# Designing an antibody against a Moritella DUF3297 protein

A methionine with a flexible, nonpolar side chain sits in a strand of the target, a DUF3297 family protein from Moritella. The binder is an antibody Fv. All structures here are modeled, and every binding effect is a prediction, not a measurement.

Target: MNDTTSKPALPDHLSGNPRSPHHDEAVFQFDIGIMLNGKERFDVEEYCISEGWVKVPSHKALDRRGQPLMMTMKGKVEAFYK

Starting design: VH: QVQLVQSGAEVKKPGSSVKVSCKASGGRSILLLVSWVRQAPGQGLEWMGWIFPILDMINYAQKFQGRVIITADESSNTAYMELNSLKSEDTAVYYCAKAANDEVVIDEDGYDLIPDIWGQGTMVTVSS VL: DIVLTQTPLSLPVSLGDQASISCRSSQSLLSSSGNTYLHWYLQKPGQSPKLLIYKASNRFSGVPDRFSGSGSGTDFTLKISRVEAEDLGVYFCSQTFGFGPYTFGAGTKLELK

Folding the sequences together gives this model.
């Protein structure tokens, strides 16, 4: 039973962090793609379409809590189901 | 609190090289954008270049292209500026500078990292 | 490289005067996201430069409210409403626009008449 109307709309602001108030388990039942400025990215941990940014982790630097330093990249953001 | 501590003053002969170090403390910030700026005695500020290690990017002012090498060493949290083929006109105080903020925001037209902390300066004197 | 032209190069004042310093950029410093990458520094004798104003109009922490920045695109102004003795020194505009080279203006020396 495939019902394309059963996929929830992708939110404006979405985080992959389960502890974020912007986390949404319903959308993570599906594979999600992210475009920034017309190029697909595979390293996005959080996005906001209306504010025009994505957050990506650094693999080289840590923040003051010892977690990967998050970098904010601004631009035109598009989210889609794969 | 992030501080930038530079290596000590140097006296050099023309034709030699100098390598100035800039160590960041109180954080892990040397992997963010670090600028090098010099000031000859009685003169204005002259931007030399920047390194942005987390992005693997380096940019040099046209004037210094081919003579300056800017590097960073993650393990020692230290940036370096090496100036080759020294002339008397290279006598100056050399500064490193960076934003204290450790949030990296990358704008479509620039980095939102404005230099607000500066090293104490390193006097380099070039004389025969 | 983006050229910043400061005027005047020397600005003699009496204490209590209003002072105004101009910086003109060879190209717009306004990003598509609305940030303006023009900054103002003060350098006192024997000291490293200190940030006063960032992104054209934002006063840096600890900077007195007698300092203000304004401007658009290519034309920028730093104003000091009432000059005090601690304000004397050399003022530089600086740009951090784009992913290319950064630059400074030539400086404006604020000095007593």
């Amino acid at each position: 039973m495939n019902d394309t109307t059963s996929k929830p709309a992708l939110p404006d602001h979405l985080s992959g962090n389960p502890r974020s108030p912007h986390h949404d388990e319903a959308v993570f039942q599906f594979d999600i793609g992210i475009m920034l400025n017309g190029k697909e990215r595979f390293d996005v941990e959080e996005y906001c379409i209306s504010e025009g940014w994505v957050k990506v982790p650094s693999h080289k630097a840590l923040d003051r809590r010892g977690q990967p330093l998050m970098m904010t990249m601004k631009g035109k953001v598009e989210a889609f189901y794969k | 609190q992030v501080q930038l501590v530079q290596s000590g003053a140097e006296v050099k002969k023309p034709g030699s090289s100098v390598k100035v170090s800039c160590k960041a403390s109180g954080g892990r910030s040397i992997l963010l954008l670090v600028s090098w700026v010099r000031q000859a005695p009685g003169q204005g500020l002259e931007w030399m270049g920047w390194i942005f290690p987390i992005l693997d990017m380096i940019n040099y002012a046209q004037k210094f292209q081919g003579r300056v090498i800017i590097t960073a060493d993650e393990s020692s949290n230290t940036a370096y500026m090496e100036l080759n083929s020294l002339k008397s006109e290279d006598t100056a105080v050399y500064y490193c500078a960076k934003a204290a903020n450790d949030e990296v925001v990358i704008d479509e037209d620039g980095y939102d990292l404005i230099p607000d902390i500066w090293g104490q300066g390193t006097m380099v004197t070039v004389s025969s | 490289d983006i050229v910043l032209t400061q005027t005047p190069l020397s600005l003699p004042v009496s204490l209590g005067d209003q002072a105004s310093i101009s910086c003109r950029s060879s190209q717009s410093l306004l990003s598509s996201s609305g940030n303006t990458y023009l900054h103002w520094y003060l350098q006192k004798p024997g000291q490293s430069p200190k940030l006063l104003i960032y992104k054209a109009s934002n006063r840096f922490s600890g900077v007195p409210d007698r300092f203000s920045g304004s401007g658009s695109g290519t034309d920028f102004t730093l104003k000091i409403s009432r000059v005090e003795a601690e304000d004397l020194g050399v003022y530089f505009c600086s740009q951090t626009f784009g992913f290319g080279p950064y630059t400074f203006g030539a400086g404006t020396k604020l000095e007593l008449k």

H: and L: mark the binder's heavy and light chains, and unprefixed residues belong to the target. Numbering is sequential along each chain. Each trial tests a swap on the reference, the best design so far.

Initially, CDR-H3 pairs backbone to backbone with T72 and K74, beside that methionine, M71. Salt bridges join H:D56 to K60 and H:D102 to R64.

## 1. H:V105D

H:V105, in CDR-H3, rests against T72 and K74. The takeaway for its swap to aspartate is that predicted binding deteriorates. The variant has no reliable docked position. Despite the nearby lysine, a carboxylate probably cannot replace valine's nonpolar packing and preference for strands.

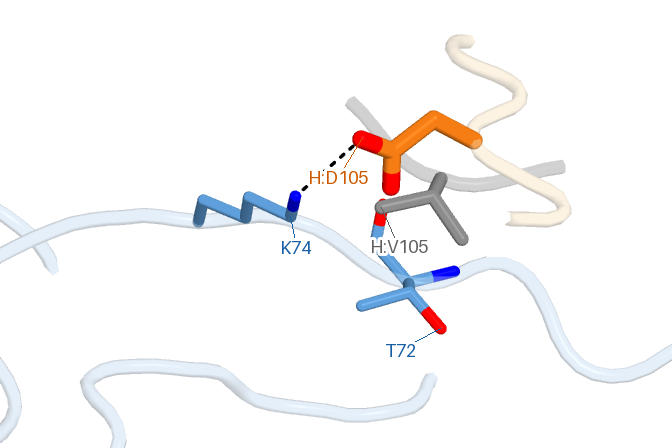
H:V105D beside T72 and K74, with the old side chain gray, the new one orange and target residues blue. These views use one predicted model apiece and draw its polar contacts as dashes; the discussion ignores those that don't recur across predictions.

## 2. H:I106F

H:I106 makes backbone hydrogen bonds with T72 and K74 and packs against M73. In silico, the H:I106F variant's affinity improves, and it becomes the reference.

Phenylalanine keeps those contacts and adds packing on T72, plausibly because its ring covers more of the strand. The pose shifts: H:L55 gains M71, while H:L31 leaves A61, H:I54 leaves S58, and H:P53 loses its backbone hydrogen bond to K60.

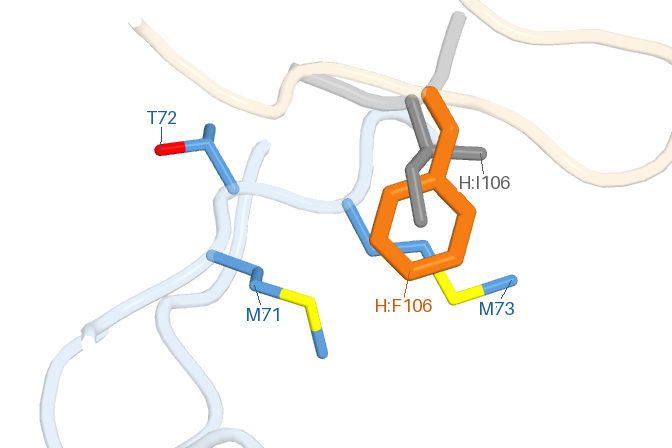
H:I106F with M71, T72 and M73.

## 3. H:V105D

H:V105, now beside phenylalanine, still touches T72 and K74. In our computational screen, aspartate here is predicted to weaken binding sharply. Again no dependable pose emerges, suggesting that the aromatic neighbor cannot compensate for losing valine.

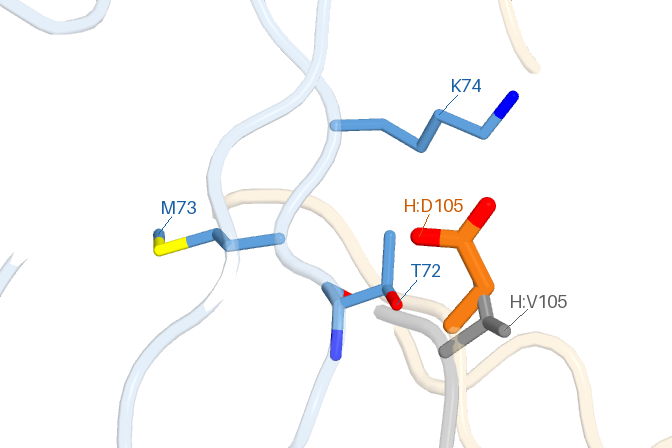
H:V105D laid onto the reference pose, with T72, M73 and K74.

## 4. H:F106D

H:F106 bonds to the strand's backbone and covers T72 and M73. With aspartate tried in its place, binding drops steeply, per the model. The variant cannot be placed with confidence. A small charged group is likely a poor partner for methionine.

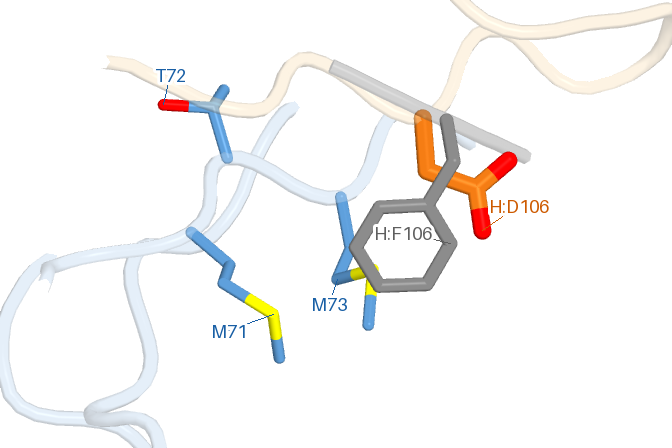
H:F106D with M71, T72 and M73.

## 5. H:E108N

H:E108, further along CDR-H3, touches and hydrogen-bonds to N37 in a target loop. The takeaway for H:E108N is a large loss of predicted binding. The docking is uncertain. Asparagine can also form hydrogen bonds, so glutamate's reach or charge may be what matters.

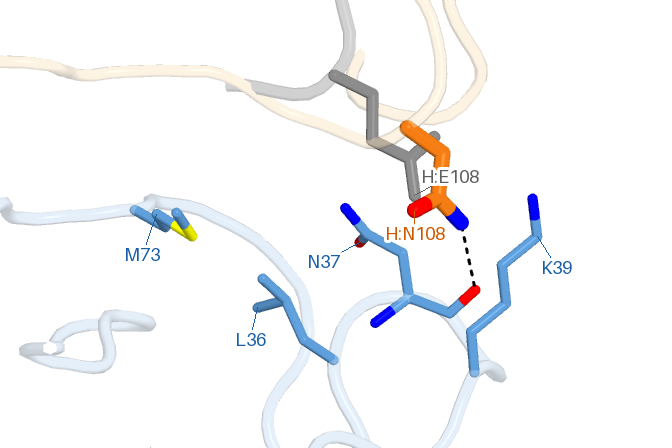
H:E108N with L36, N37, K39 and M73.

## 6. H:I54W

H:I54, in CDR-H2, lies against A61 and L69. In silico, the H:I54W variant's affinity falls far below the reference's. No convincing complex results. Tryptophan is also hydrophobic, but its rigid double ring may be too bulky here.

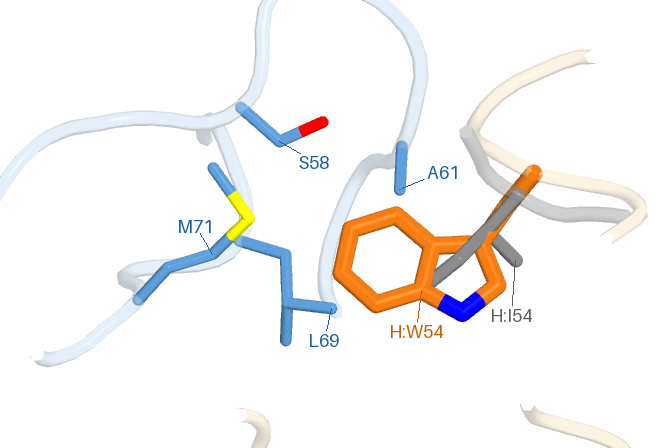
H:I54W laid onto the reference pose, with S58, A61, L69 and M71.

## 7. H:E108P

This swap puts proline in place of the glutamate that contacts N37. Our screen predicts much weaker binding, with no trustworthy pose. Like asparagine, proline lacks the long acidic side chain, and it may also constrain the loop unfavorably.

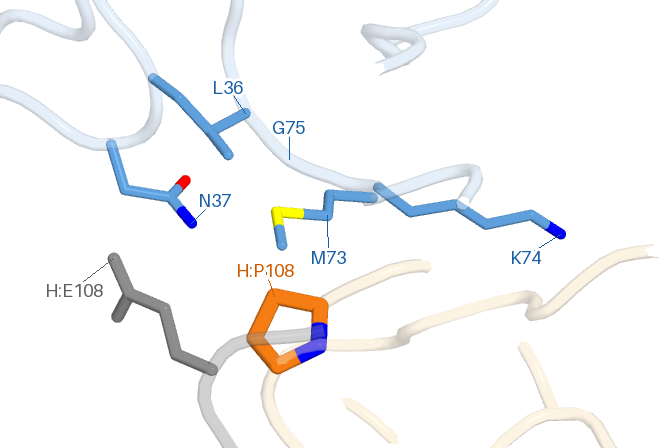
H:E108P with L36, N37, M73, K74 and G75.

## 8. H:P115A

H:P115, late in CDR-H3, has no stable contact with the target. With alanine tried here, binding rises, per the model, and the reference now carries H:I106F + H:P115A.

Alanine makes no steady contact either, but the pose moves. H:L31 regains A61 and H:I54 picks up S58 and M71, while H:F106 gives up its packing on T72. Removing proline's backbone restraint may let the loops settle more favorably.

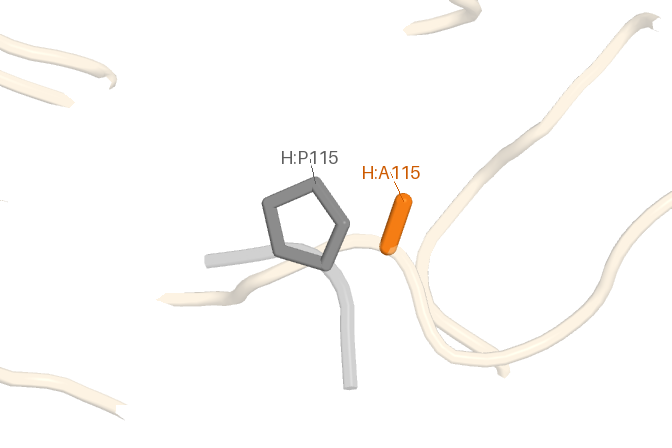
H:P115A, with no target residue close enough to draw.

## 9. H:V104L

H:V104, in CDR-H3, packs against M71 and pairs with the backbone of T72. The takeaway for H:V104L is that predicted binding deteriorates badly. The model finds no secure placement. Leucine is longer and lacks valine's strand-favoring beta branch, either of which could disturb the fit.

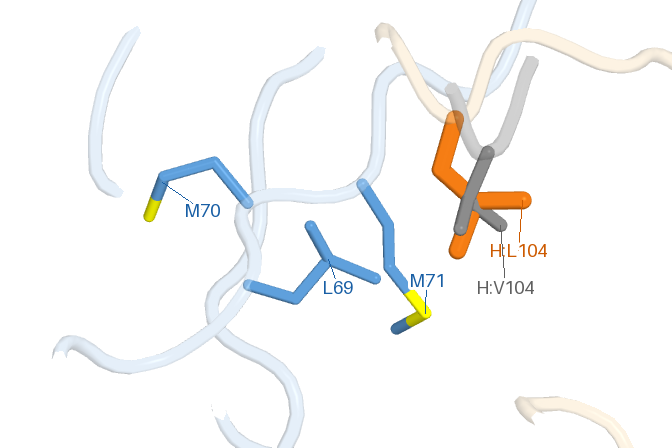
H:V104L with L69, M70 and M71.

## 10. H:F106I

This swap restores isoleucine where phenylalanine touches M73 and bonds to T72 and K74. In silico, affinity declines steeply relative to the reference.

Isoleucine keeps the same contacts, but a salt bridge between H:D112 and K74 disappears. The ring may fit M73 better or help position the rest of the loop, since its advantage persists without packing on T72.

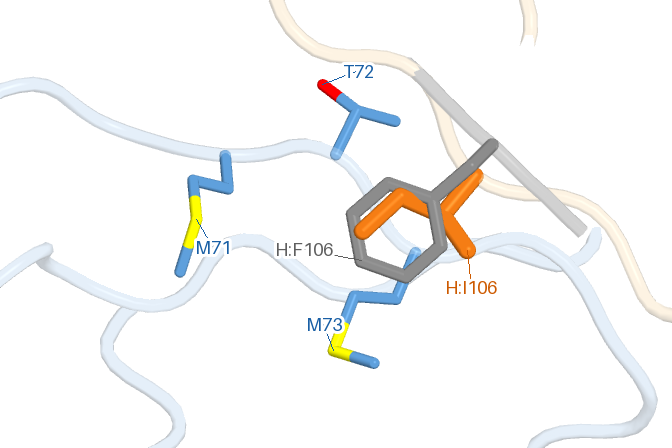
H:F106I with M71, T72 and M73.

## 11. H:L113A

H:L113, in CDR-H3, makes no lasting contact with the target. Our screen predicts that H:L113A strengthens binding, so it joins H:I106F + H:P115A in the reference. Alanine also stays off the target, and the contacts do not explain the gain. A smaller side chain might ease crowding within the antibody.

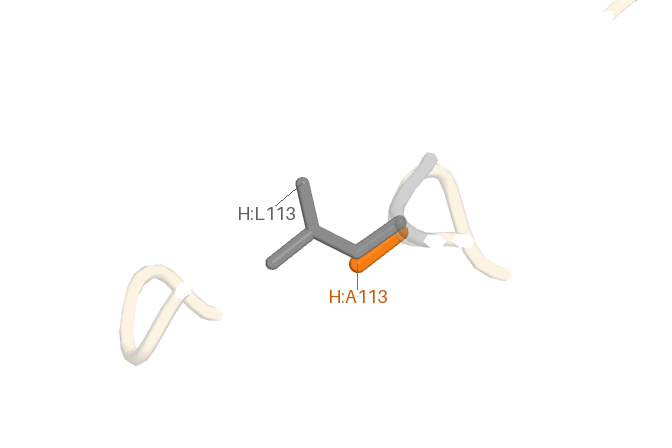
H:L113A, with no target residue close enough to draw.

## 12. H:Y111F

H:Y111 is another CDR-H3 residue with no consistent target contact. With phenylalanine tried here, binding drops sharply, per the model.

The new ring makes no steady contact, yet H:L31 loses A61, H:I54 loses M71, and L:K55 comes near the like-charged K74. The missing hydroxyl may have helped hold the loop's shape.

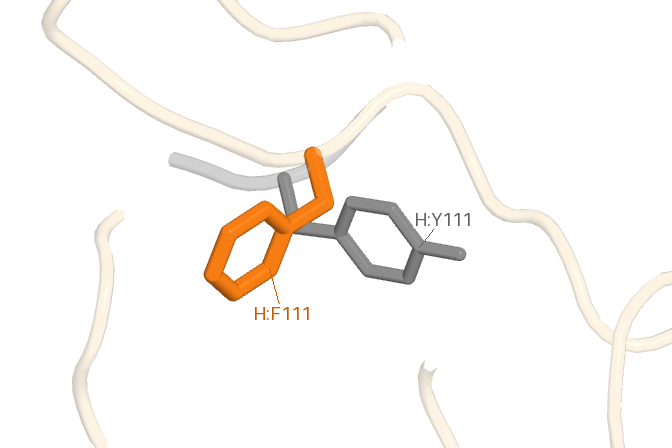
H:Y111F, with no target residue close enough to draw.

## 13. H:P53R

H:P53, in CDR-H2, only grazes K60. The takeaway for H:P53R is that predicted binding holds about steady, and the reference stays.

Arginine likewise just brushes K60, which may explain the tolerance. H:L55 loses M71 and L:K55 approaches K74 with little net cost, so that charge pairing alone is unlikely to explain trial 12.

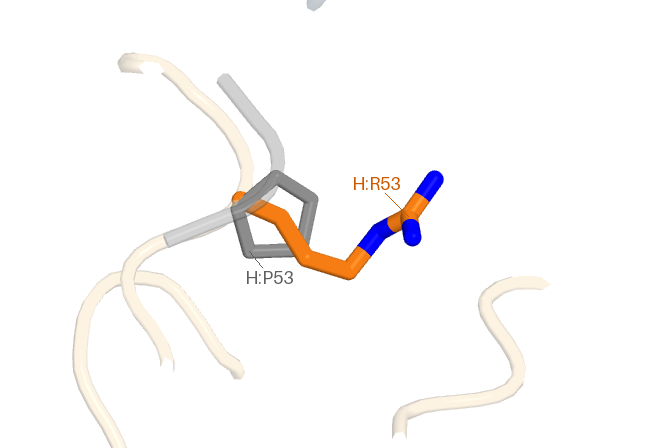
H:P53R, with no target residue close enough to draw.

## 14. L:T96F

L:T96, in CDR-L3, has no persistent target contact. In silico, the L:T96F variant's affinity is far below the reference's.

Phenylalanine gains no contact, and H:L55 loses M71. That loss was tolerated in trial 13, so the contacts leave this result unexplained. The ring might crowd neighboring antibody loops.

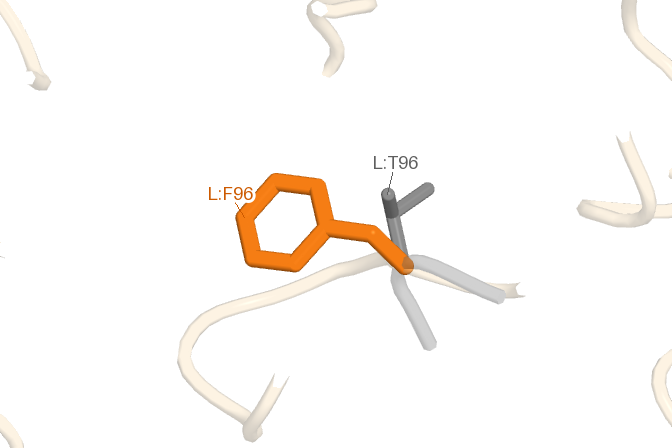
L:T96F, with the reference laid onto the new pose and no target residue close enough to draw.

## 15. H:V104L

H:V104 still touches M71 and bonds to T72 in the reference that includes H:L113A. Our screen again predicts that leucine greatly weakens binding.

This time a pose is available. Leucine keeps both contacts and reaches L69, but H:I54 and H:L55 both lose M71. The longer side chain may displace CDR-H2 from the methionine they share.

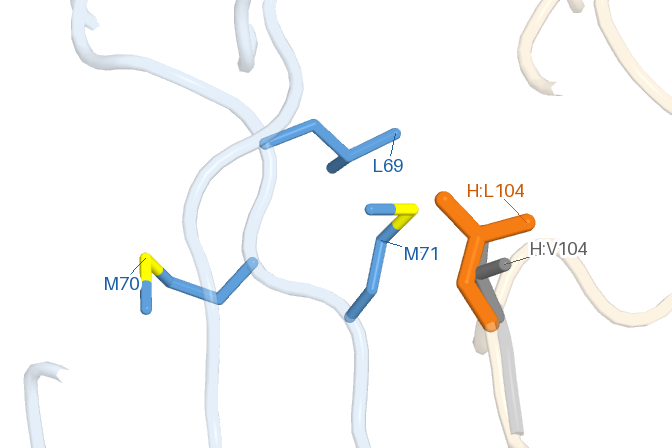
H:V104L with L69, M70 and M71.

## What this target wants

The best design is H:I106F + H:L113A + H:P115A. Its predicted binding is far better than the starting design's, with moderate confidence in the modeled interface.

Final design: VH: QVQLVQSGAEVKKPGSSVKVSCKASGGRSILLLVSWVRQAPGQGLEWMGWIFPILDMINYAQKFQGRVIITADESSNTAYMELNSLKSEDTAVYYCAKAANDEVVFDEDGYDAIADIWGQGTMVTVSS VL: DIVLTQTPLSLPVSLGDQASISCRSSQSLLSSSGNTYLHWYLQKPGQSPKLLIYKASNRFSGVPDRFSGSGSGTDFTLKISRVEAEDLGVYFCSQTFGFGPYTFGAGTKLELK

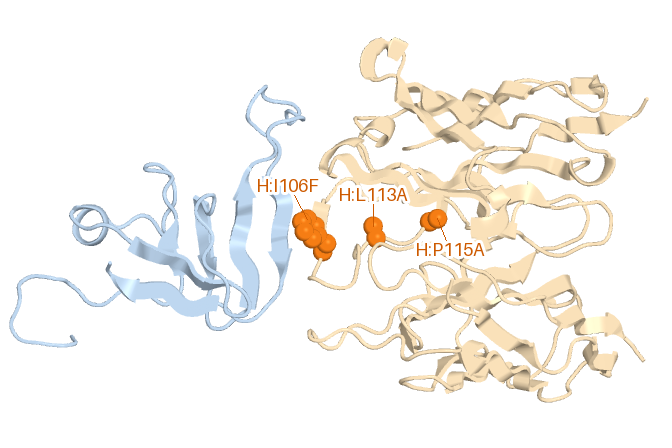
The final complex, with the target pale blue, the binder pale orange and side chains changed from the start as orange spheres.

The predictions favor a nonpolar stretch of CDR-H3 paired with the backbone of T72 and K74: compact valine at H:104 against M71, valine at H:105 over T72 and K74, and phenylalanine at H:106 against M73. Aliphatic H:I54 and H:L55 also cover M71, while H:L31 meets A61. Acidic H:D56 and H:D102 pair with K60 and R64, and H:D107 touches K74, though none of these three was varied.

The models also favor alanine at H:113 and H:115, and keeping H:Y111 and H:E108, although the latter's N37 contact is not among the final design's. They disfavor aspartate at H:105 or H:106 and added bulk at H:54, H:104 or L:96, even when the larger residue is hydrophobic.